Design review of a minibinder against a RimI-like acetylase

This site on the ribosomal protein S18 acetylase RimI-like enzyme from Actinomycetes poses a problem of mixed chemistry. A helix bearing small side chains and a histidine lies beside a loop rich in prolines and acids, so a binder must cover nonpolar surface while accommodating the polar groups scattered through it.

Target sequence: MAIIRPARPSDAEELSTVEHAAYANYVDHAGVRPEPMTEDFSPLIGDERVWVAEHEGAVMGLLVLTTRPDHLLLDSIAVSPDAQGMGIGRRLLEFVEEHARAHGLGEVRLYTDEAMTSNIDYYLRRGFVETRRAVDQGRRRVFFTKHLG

Starting minibinder, 93 residues: SFKLKKLKMELFGQEVVVENPELVKERETEDGKVVTYEADYKNPKTGDEFWIVLRIKISEDEKKYKVKVFAYRIDPKTNKITGFEAVSLKLER

Predicted structure:
């Protein structure tokens, strides 16, 4: 069973490795290269924006979150390739919803690249609703919201 | 300012030399600076292709470098990622 906890400064290197490794899992193998990722987790950890899914002493996944006045923004979610099939992604999304509710926020928002069709299907199955598509920073993005009851 | 000209490393069991990688990002930190480079590599013998991301932490005196390498193996027929490796290197001037 994975434990979700706040990230510590000592996690920064392992988080960077996990995030980069996870992009190999999220690219649909359609020839789209990942964007450059978080270059340094340390400032995000200091701002208390980073959470870790840990199993038997190893980082298996991560979240980067931003609290907005009316929603929780899921900036990043990554699951280690070593943790595939362990339900870590579902556990992380469950935590996002719990975290939002604990902060009195009625919705979770995120976006993903339009070309990442498996991500789009995944979020739809998890109860997210597409709210718009737009070009953002030169990339075609699909925006999602999940309203929490 | 710092410019990486050449870096030699072992990736996926192969000796890889990256020359004149593309600077993608540079940021000042309290302890120095962090630069990110990208390069494409092709093994001339095997045709193996790697996409390589280099994150370099540079000390304030610019004499010590900590390099983190994230490498993605690319299928040359499909241009899809088929492998991943991370390597850490330390360099001194």
């Amino acid at each position: 069973m994975a434990i979700i906890r706040p990230a510590r400064p000592s996690d920064a290197e392992e988080l960077s490795t996990v995030e980069h490794a996870a992009y190999a899992n999220y690219v649909d193998h359609a020839g789209v290269r990942p964007e450059p990722m978080t270059e340094d987790f340390s400032p995000l950890i200091g701002d208390e924006r980073v959470w870790v899914a840990e199993h038997e002493g190893a980082v298996m996944g991560l979240l980067v979150l931003t609290t907005r006045p009316d929603h929780l923004l899921l900036d990043s979610i990554a699951v280690s390739p070593d943790a595939q099939g362990m339900g870590i992604g579902r556990r992380l999304l469950e935590f996002v919803e719990e975290h939002a509710r604990a902060h009195g926020l009625g919705e979770v928002r995120l976006y993903t690249d339009e070309a990442m069709t498996s991500n789009i299907d995944y979020y739809l199955r998890r109860g997210f609703v597409e709210t718009r598509r737009a070009v953002d920073q030169g990339r075609r993005r699909v925006f999602f919201t999940k309203h929490l009851g | 300012s710092f410019k990486l000209k050449k870096l030699k490393m072992e990736l996926f069991g192969q000796e890889v030399v990256v020359e004149n990688p593309e600077l993608v990002k540079e940021r000042e930190t309290e302890d120095g600076k962090v630069v990110t480079y990208e390069a494409d590599y092709k093994n001339p013998k095997t045709g193996d292709e790697f996409w390589i991301v280099l994150r370099i932490k540079i000390s304030e005196d610019e004499k010590k470098y900590k390099v983190k390498v994230f490498a993605y193996r690319i299928d040359p027929k499909t241009n899809k990622i088929t492998g991943f490796e991370a390597v850490s290197l330390k360099l001194e001037r």

All structures and binding outcomes here are computed predictions, with no affinity measurement behind them. Each step makes one swap in the binder and is compared with the incumbent, the best design so far.

1. The swap is F to Y at position 70, and predicted binding improves. On strand 6, either ring lies against S16 and H20 of the target helix. The added hydroxyl may suit these polar neighbours, but the unchanged contacts do not explain the gain. Y70 is carried forward.

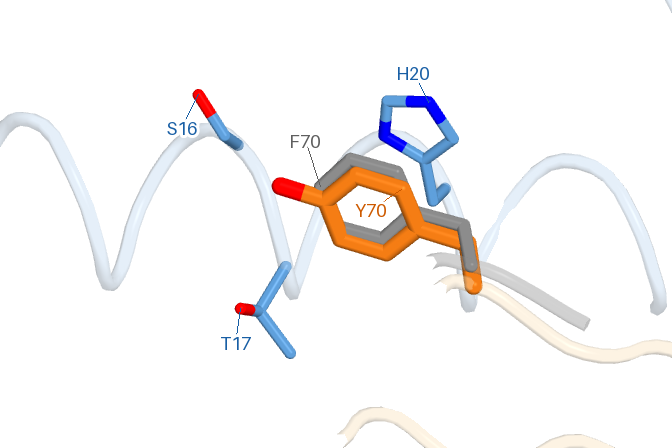
F to Y at position 70, with the old side chain gray, the new one orange, and target S16, T17 and H20 blue. Throughout, dashed lines are the polar contacts of just the one model drawn; the text goes by what most predictions agree on, which may be fewer bonds.

2. Y to S at position 70 probably impairs binding severely, according to the prediction. Tyrosine rests on target S16 and H20, whereas the serine variant cannot be placed reliably on the target. A hydroxyl on so short a side chain apparently cannot stand in for the ring. Y70 stays.

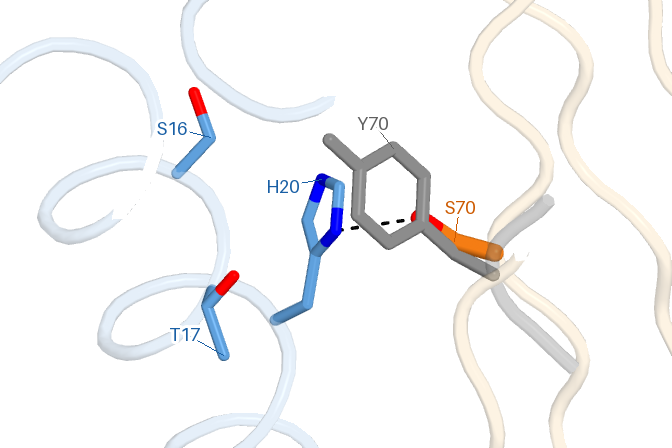
Y to S at position 70, beside target S16, T17 and H20.

3. The bottom line on T to L at position 78 is essentially unaffected binding in the model. This loop threonine only grazes target G31, and leucine finds no lasting partner. Extra hydrophobic bulk presumably has nothing to cover here, and the swap is dropped.

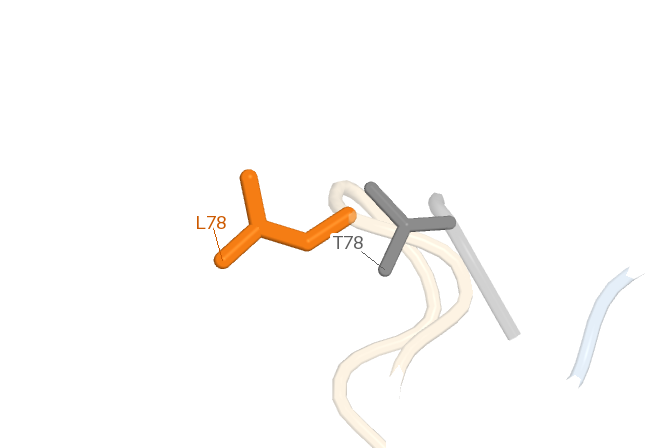
T to L at position 78, with the old binder laid onto the new pose and no target residue near enough to draw.

4. For K to R at position 57, predicted affinity stays about level with the incumbent. The lysine on strand 5 brushes target D40, and arginine forms a salt bridge with it. Competition from water may leave that charge pair worth little. K57 is retained.

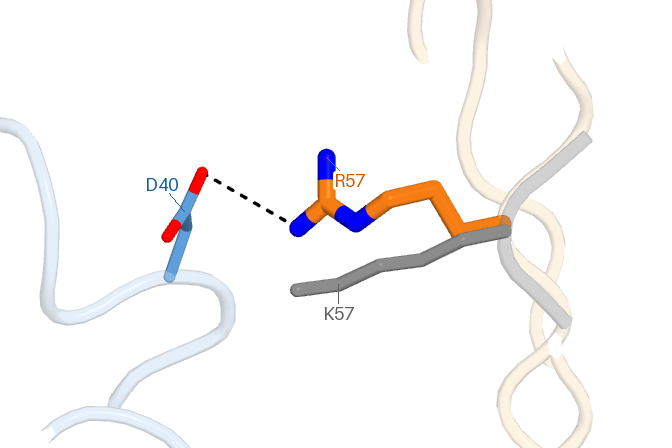
K to R at position 57, beside target D40.

5. With R to Y at position 55, modelled binding improves. The arginine on strand 5 hydrogen-bonds to target S16 and the backbone of E39. Tyrosine instead bonds to target H20 and the backbone of M37, while packing against H20 and E39. It seems to fit between helix and loop, offering both a rigid surface and a polar tip. Y55 joins the incumbent.

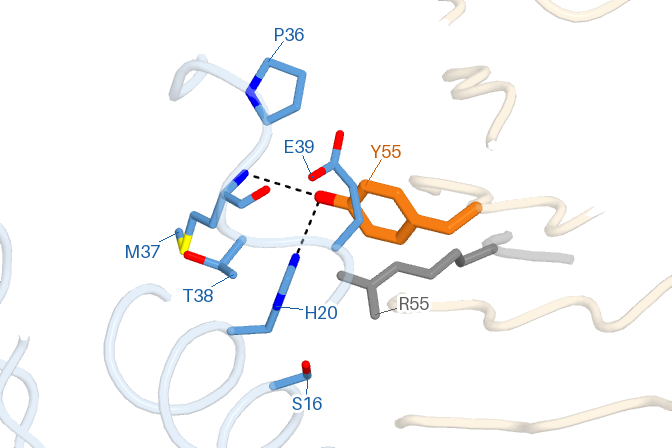
R to Y at position 55, among target S16, H20, P36, M37, T38 and E39.

6. V to Q at position 34 is expected to make little difference to binding. Valine, on strand 4, sits against target E39, while glutamine only skims E39 and D40. Elsewhere, binder K25 gains packing with target E39, and binder N79 with target A30, perhaps offsetting the looser fit. V34 stays.

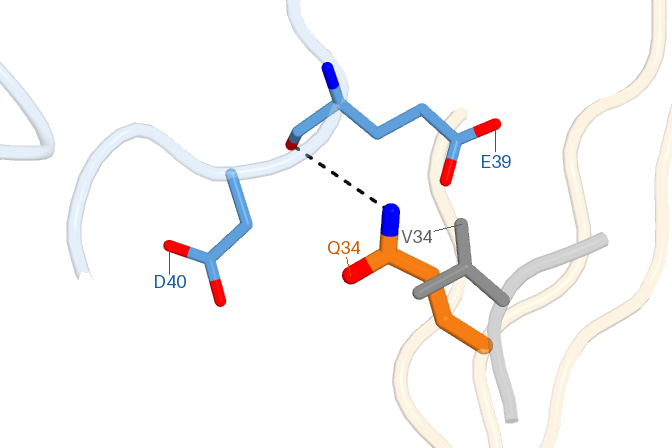
V to Q at position 34, near target E39 and D40.

7. The verdict on Y to F at position 70 is poorer predicted binding. Phenylalanine keeps the packing against target S16 and H20 but lacks the contact that tyrosine now makes with T17. This reversal agrees with step 1 and suggests that the hydroxyl extends the ring's useful reach along the helix. Y70 is kept.

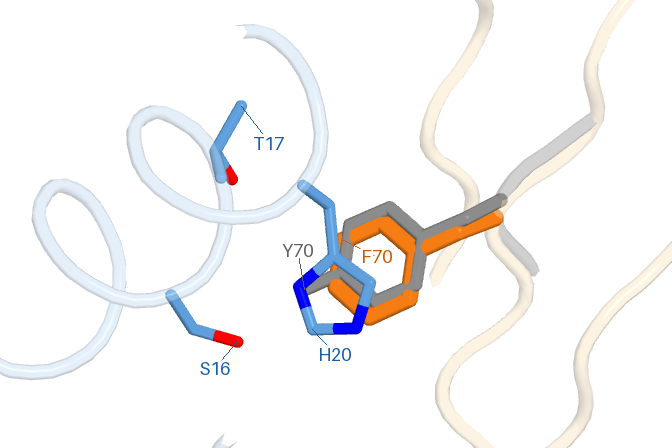
Y to F at position 70, facing target S16, T17 and H20.

8. For W to V at position 51, computed affinity declines from the incumbent. The tryptophan on strand 5 spans target Y23, R33 and P34, whereas valine reaches only P34. Binder Y72 gains contact with that proline, but this apparently cannot replace the broad cover of the indole. W51 remains.

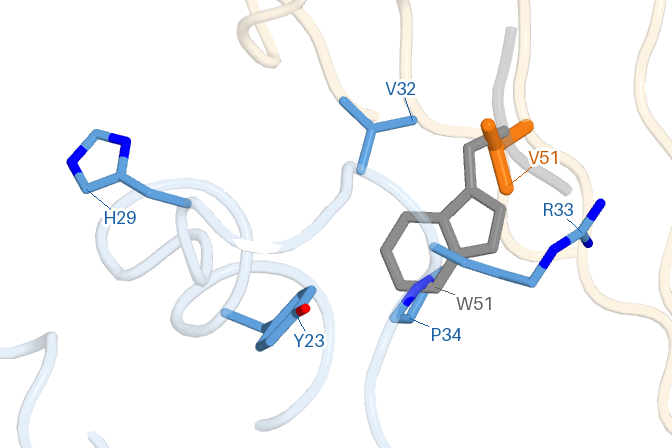
W to V at position 51, with target Y23, H29, V32, R33 and P34.

9. The swap is V to I at position 53, and predicted binding improves. Valine, on strand 5, has no persistent target contact, while the longer isoleucine just reaches target H20 and M37. Binder Y70 also gains hydrogen bonds to target S16 and T17. The benefit may therefore come partly from better seating of the neighbouring strand. I53 is carried forward.

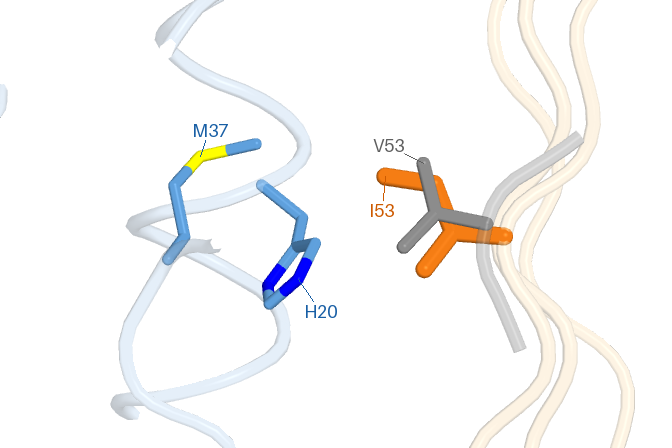
V to I at position 53, near target H20 and M37.

10. Y to H at position 70 is predicted to impair binding greatly. The incumbent's tyrosine hydrogen-bonds to target S16 and T17 and lies against T17 and H20. With histidine, no dependable bound arrangement emerges. Its ring is aromatic and can hydrogen-bond, but may be too short or too polar for this spot. The swap is discarded.

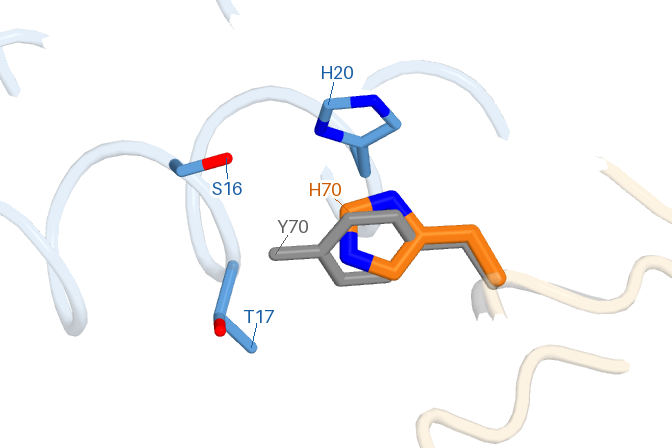
Y to H at position 70, with the variant laid onto the earlier design's pose beside target S16, T17 and H20.

11. The bottom line on K to R at position 68 is little change in modelled binding. Lysine, on strand 6, has only glancing contact with target E13 and T17. Arginine packs and forms a salt bridge with E13 and hydrogen-bonds to T17, which binder F84 now touches too. The cost of ordering and desolvating a long side chain may cancel these additions. K68 stays.

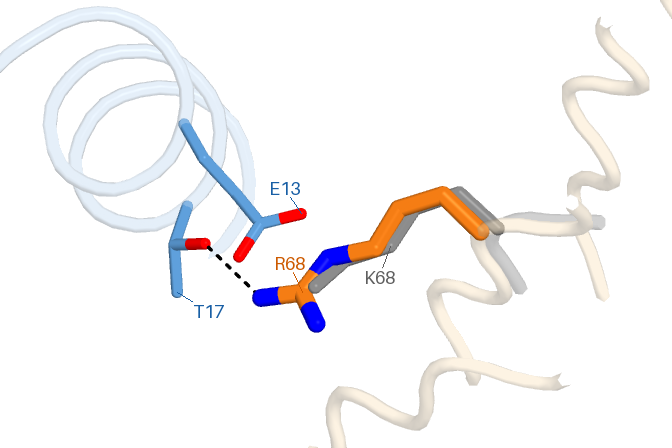
K to R at position 68, beside target E13 and T17.

12. For Y to F at position 70, now with I53 present, predicted affinity falls far below the incumbent. Phenylalanine packs against target S16, T17 and H20 but cannot make tyrosine's hydrogen bonds to S16 and T17. The penalty exceeds that in step 7, plausibly because the hydroxyl has since acquired those partners. Y70 is retained.

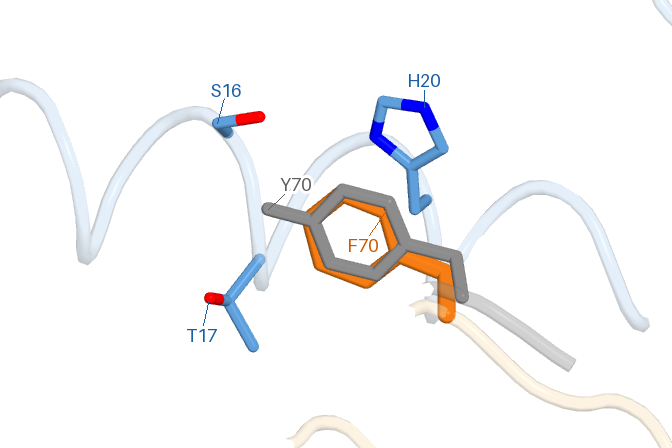
Y to F at position 70, shown with target S16, T17 and H20.

13. With K to R at position 57, retried on the present incumbent, computed binding roughly holds. Lysine now forms a salt bridge with target E39, and arginine pairs with both E39 and D40. As in step 4, either positive side chain seems adequate beside these acids, so K57 remains.

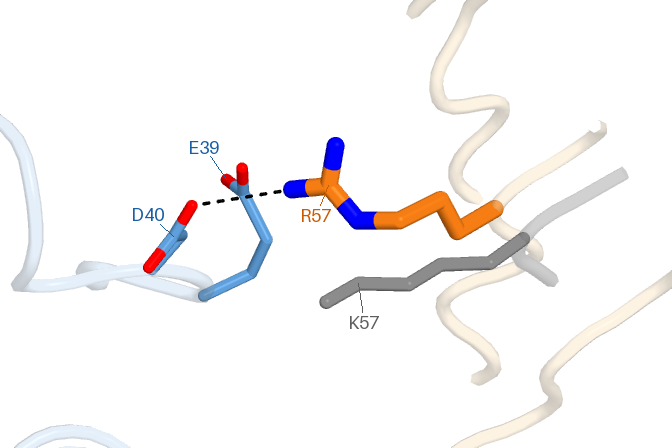
K to R at position 57, near target E39 and D40.

14. Y to T at position 70 is expected to weaken binding sharply. The swap removes the side chain that bonds to target S16 and T17 and covers H20, and the variant's placement becomes uncertain. Like serine, threonine probably holds its hydroxyl too close to the backbone and supplies too little surface. The incumbent stands.

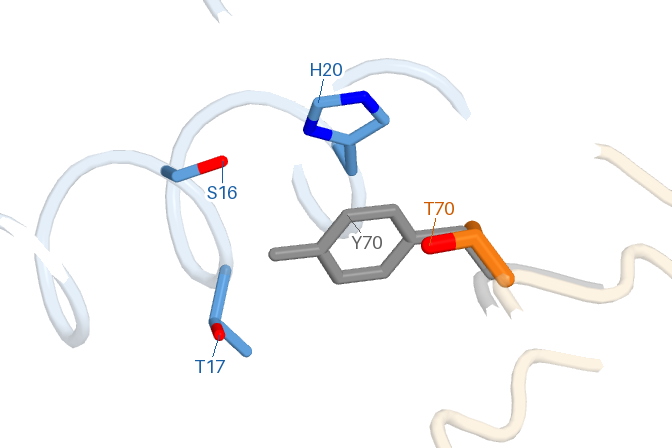
Y to T at position 70, with the variant overlaid on the earlier design's pose by target S16, T17 and H20.

15. The verdict on F to V at position 84 is much poorer predicted binding. Phenylalanine, on strand 7, covers target H20 and A21, while the valine variant yields no trustworthy complex. Alanine projects very little from the helix, so a large binder side chain may be needed to reach it. F84 stays.

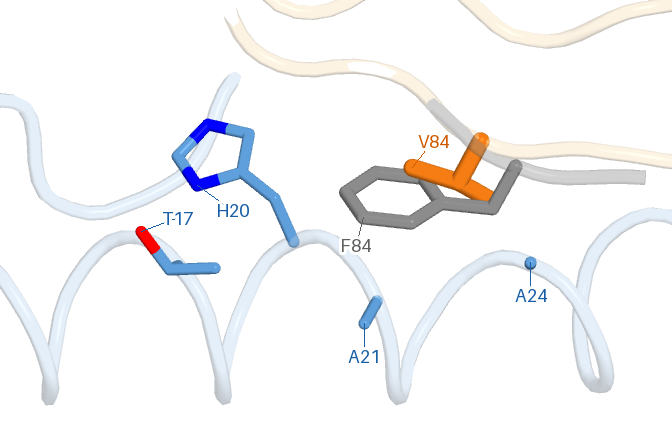
F to V at position 84, with target T17, H20, A21 and A24.

16. For F to I at position 84, modelled affinity drops far below the incumbent. Isoleucine still touches target H20 and A21, but binder W51 and Y72 lose their packing with target Y23, and binder Y70 loses its bond to target S16. Hydrophobicity alone seems insufficient, and the flat ring may help position the wider interface. F84 is kept.

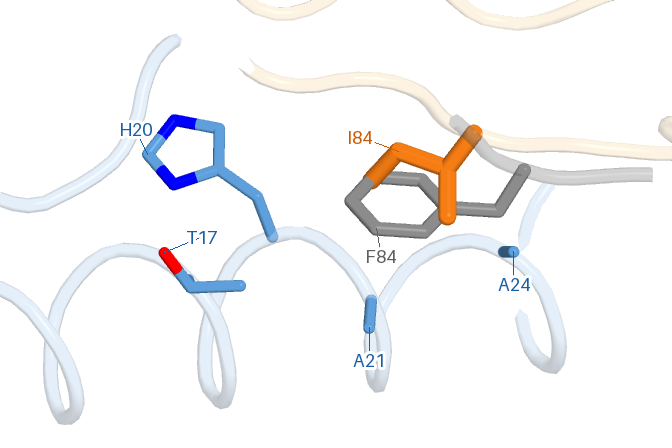
F to I at position 84, facing target T17, H20, A21 and A24.

17. The swap is Y to N at position 70, and predicted binding worsens greatly. Tyrosine engages target S16, T17 and H20, whereas asparagine leaves the binding geometry unresolved. Its amide can hydrogen-bond, but likely lacks the reach and packing area needed here. Y70 remains.

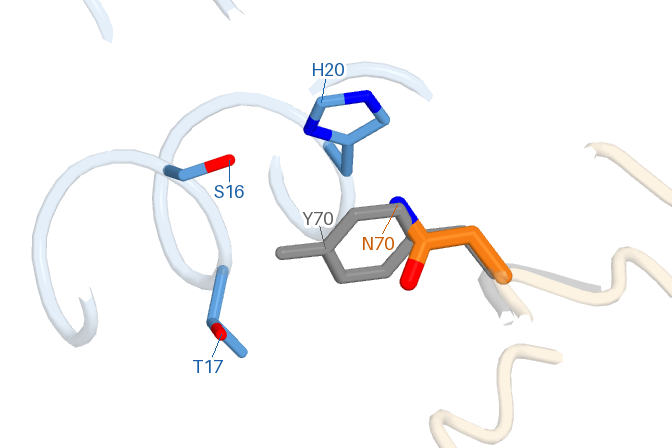
Y to N at position 70, with the variant placed on the earlier design's pose near target S16, T17 and H20.

18. E to K at position 38 is predicted to improve binding. Glutamate, on strand 4, has no stable target partner, while lysine forms a salt bridge with target E35. Binder V24 and T36 gain packing against target P36, and binder W51 gains a hydrogen bond to the backbone of target P34. In exchange, W51 loses contact with target Y23, and binder Y70 loses its bonds to target S16 and T17. Reversing the charge plausibly relieves repulsion and draws the sheet toward the acidic loop. K38 is carried forward.

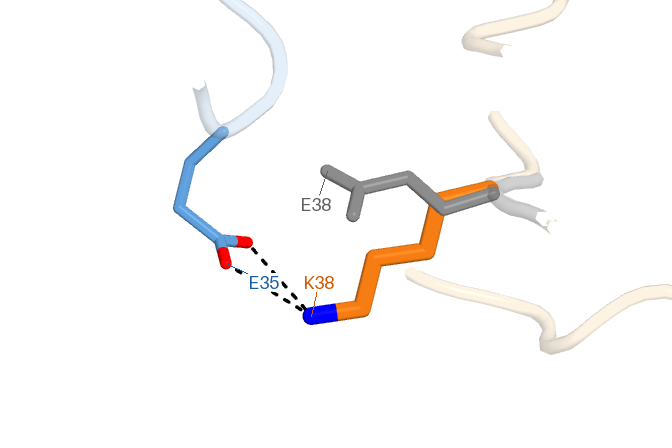
E to K at position 38, beside target E35.

The best design overall comes from step 18. It combines K38, I53, Y55 and Y70, has a confidently modelled interface, and is predicted to bind far better than the start.

Final sequence: SFKLKKLKMELFGQEVVVENPELVKERETEDGKVVTYKADYKNPKTGDEFWIILYIKISEDEKKYKVKVYAYRIDPKTNKITGFEAVSLKLER

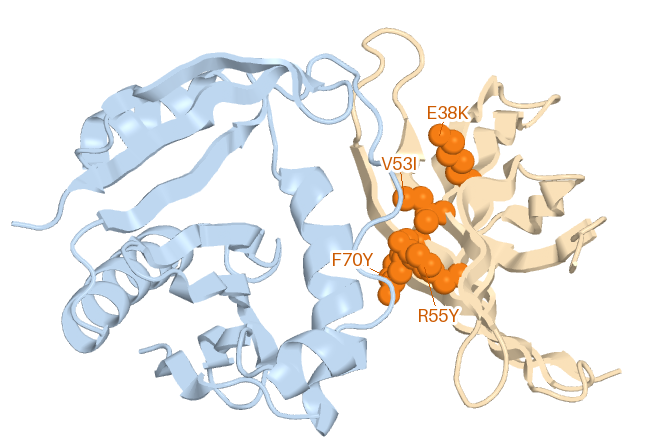
The final complex, with the target pale blue, the binder pale orange, and side chains that differ from the start as orange spheres.

Against the target helix, the predictions favor aromatic side chains around H20. Binder position 70 wants tyrosine: phenylalanine does worse, and serine, threonine, histidine and asparagine do far worse. Both ring and hydroxyl appear to matter, although the hydroxyl's hydrogen bonds are absent from the final model and may not be the whole explanation. Position 84 strongly prefers phenylalanine to valine or isoleucine, and tyrosine at 55 links target H20 to the loop backbone.

Against the target loop, the predictions favor a broad tryptophan at binder position 51 over target R33 and P34, isoleucine at 53, which ends up against target P34 and P36, and lysine at 38 opposite target E35. They argue against shrinking the interface rings or leaving an acid at 38. They show no clear reward for leucine at 78, glutamine at 34, or arginine in place of lysine at 57 or 68, even where it adds a salt bridge.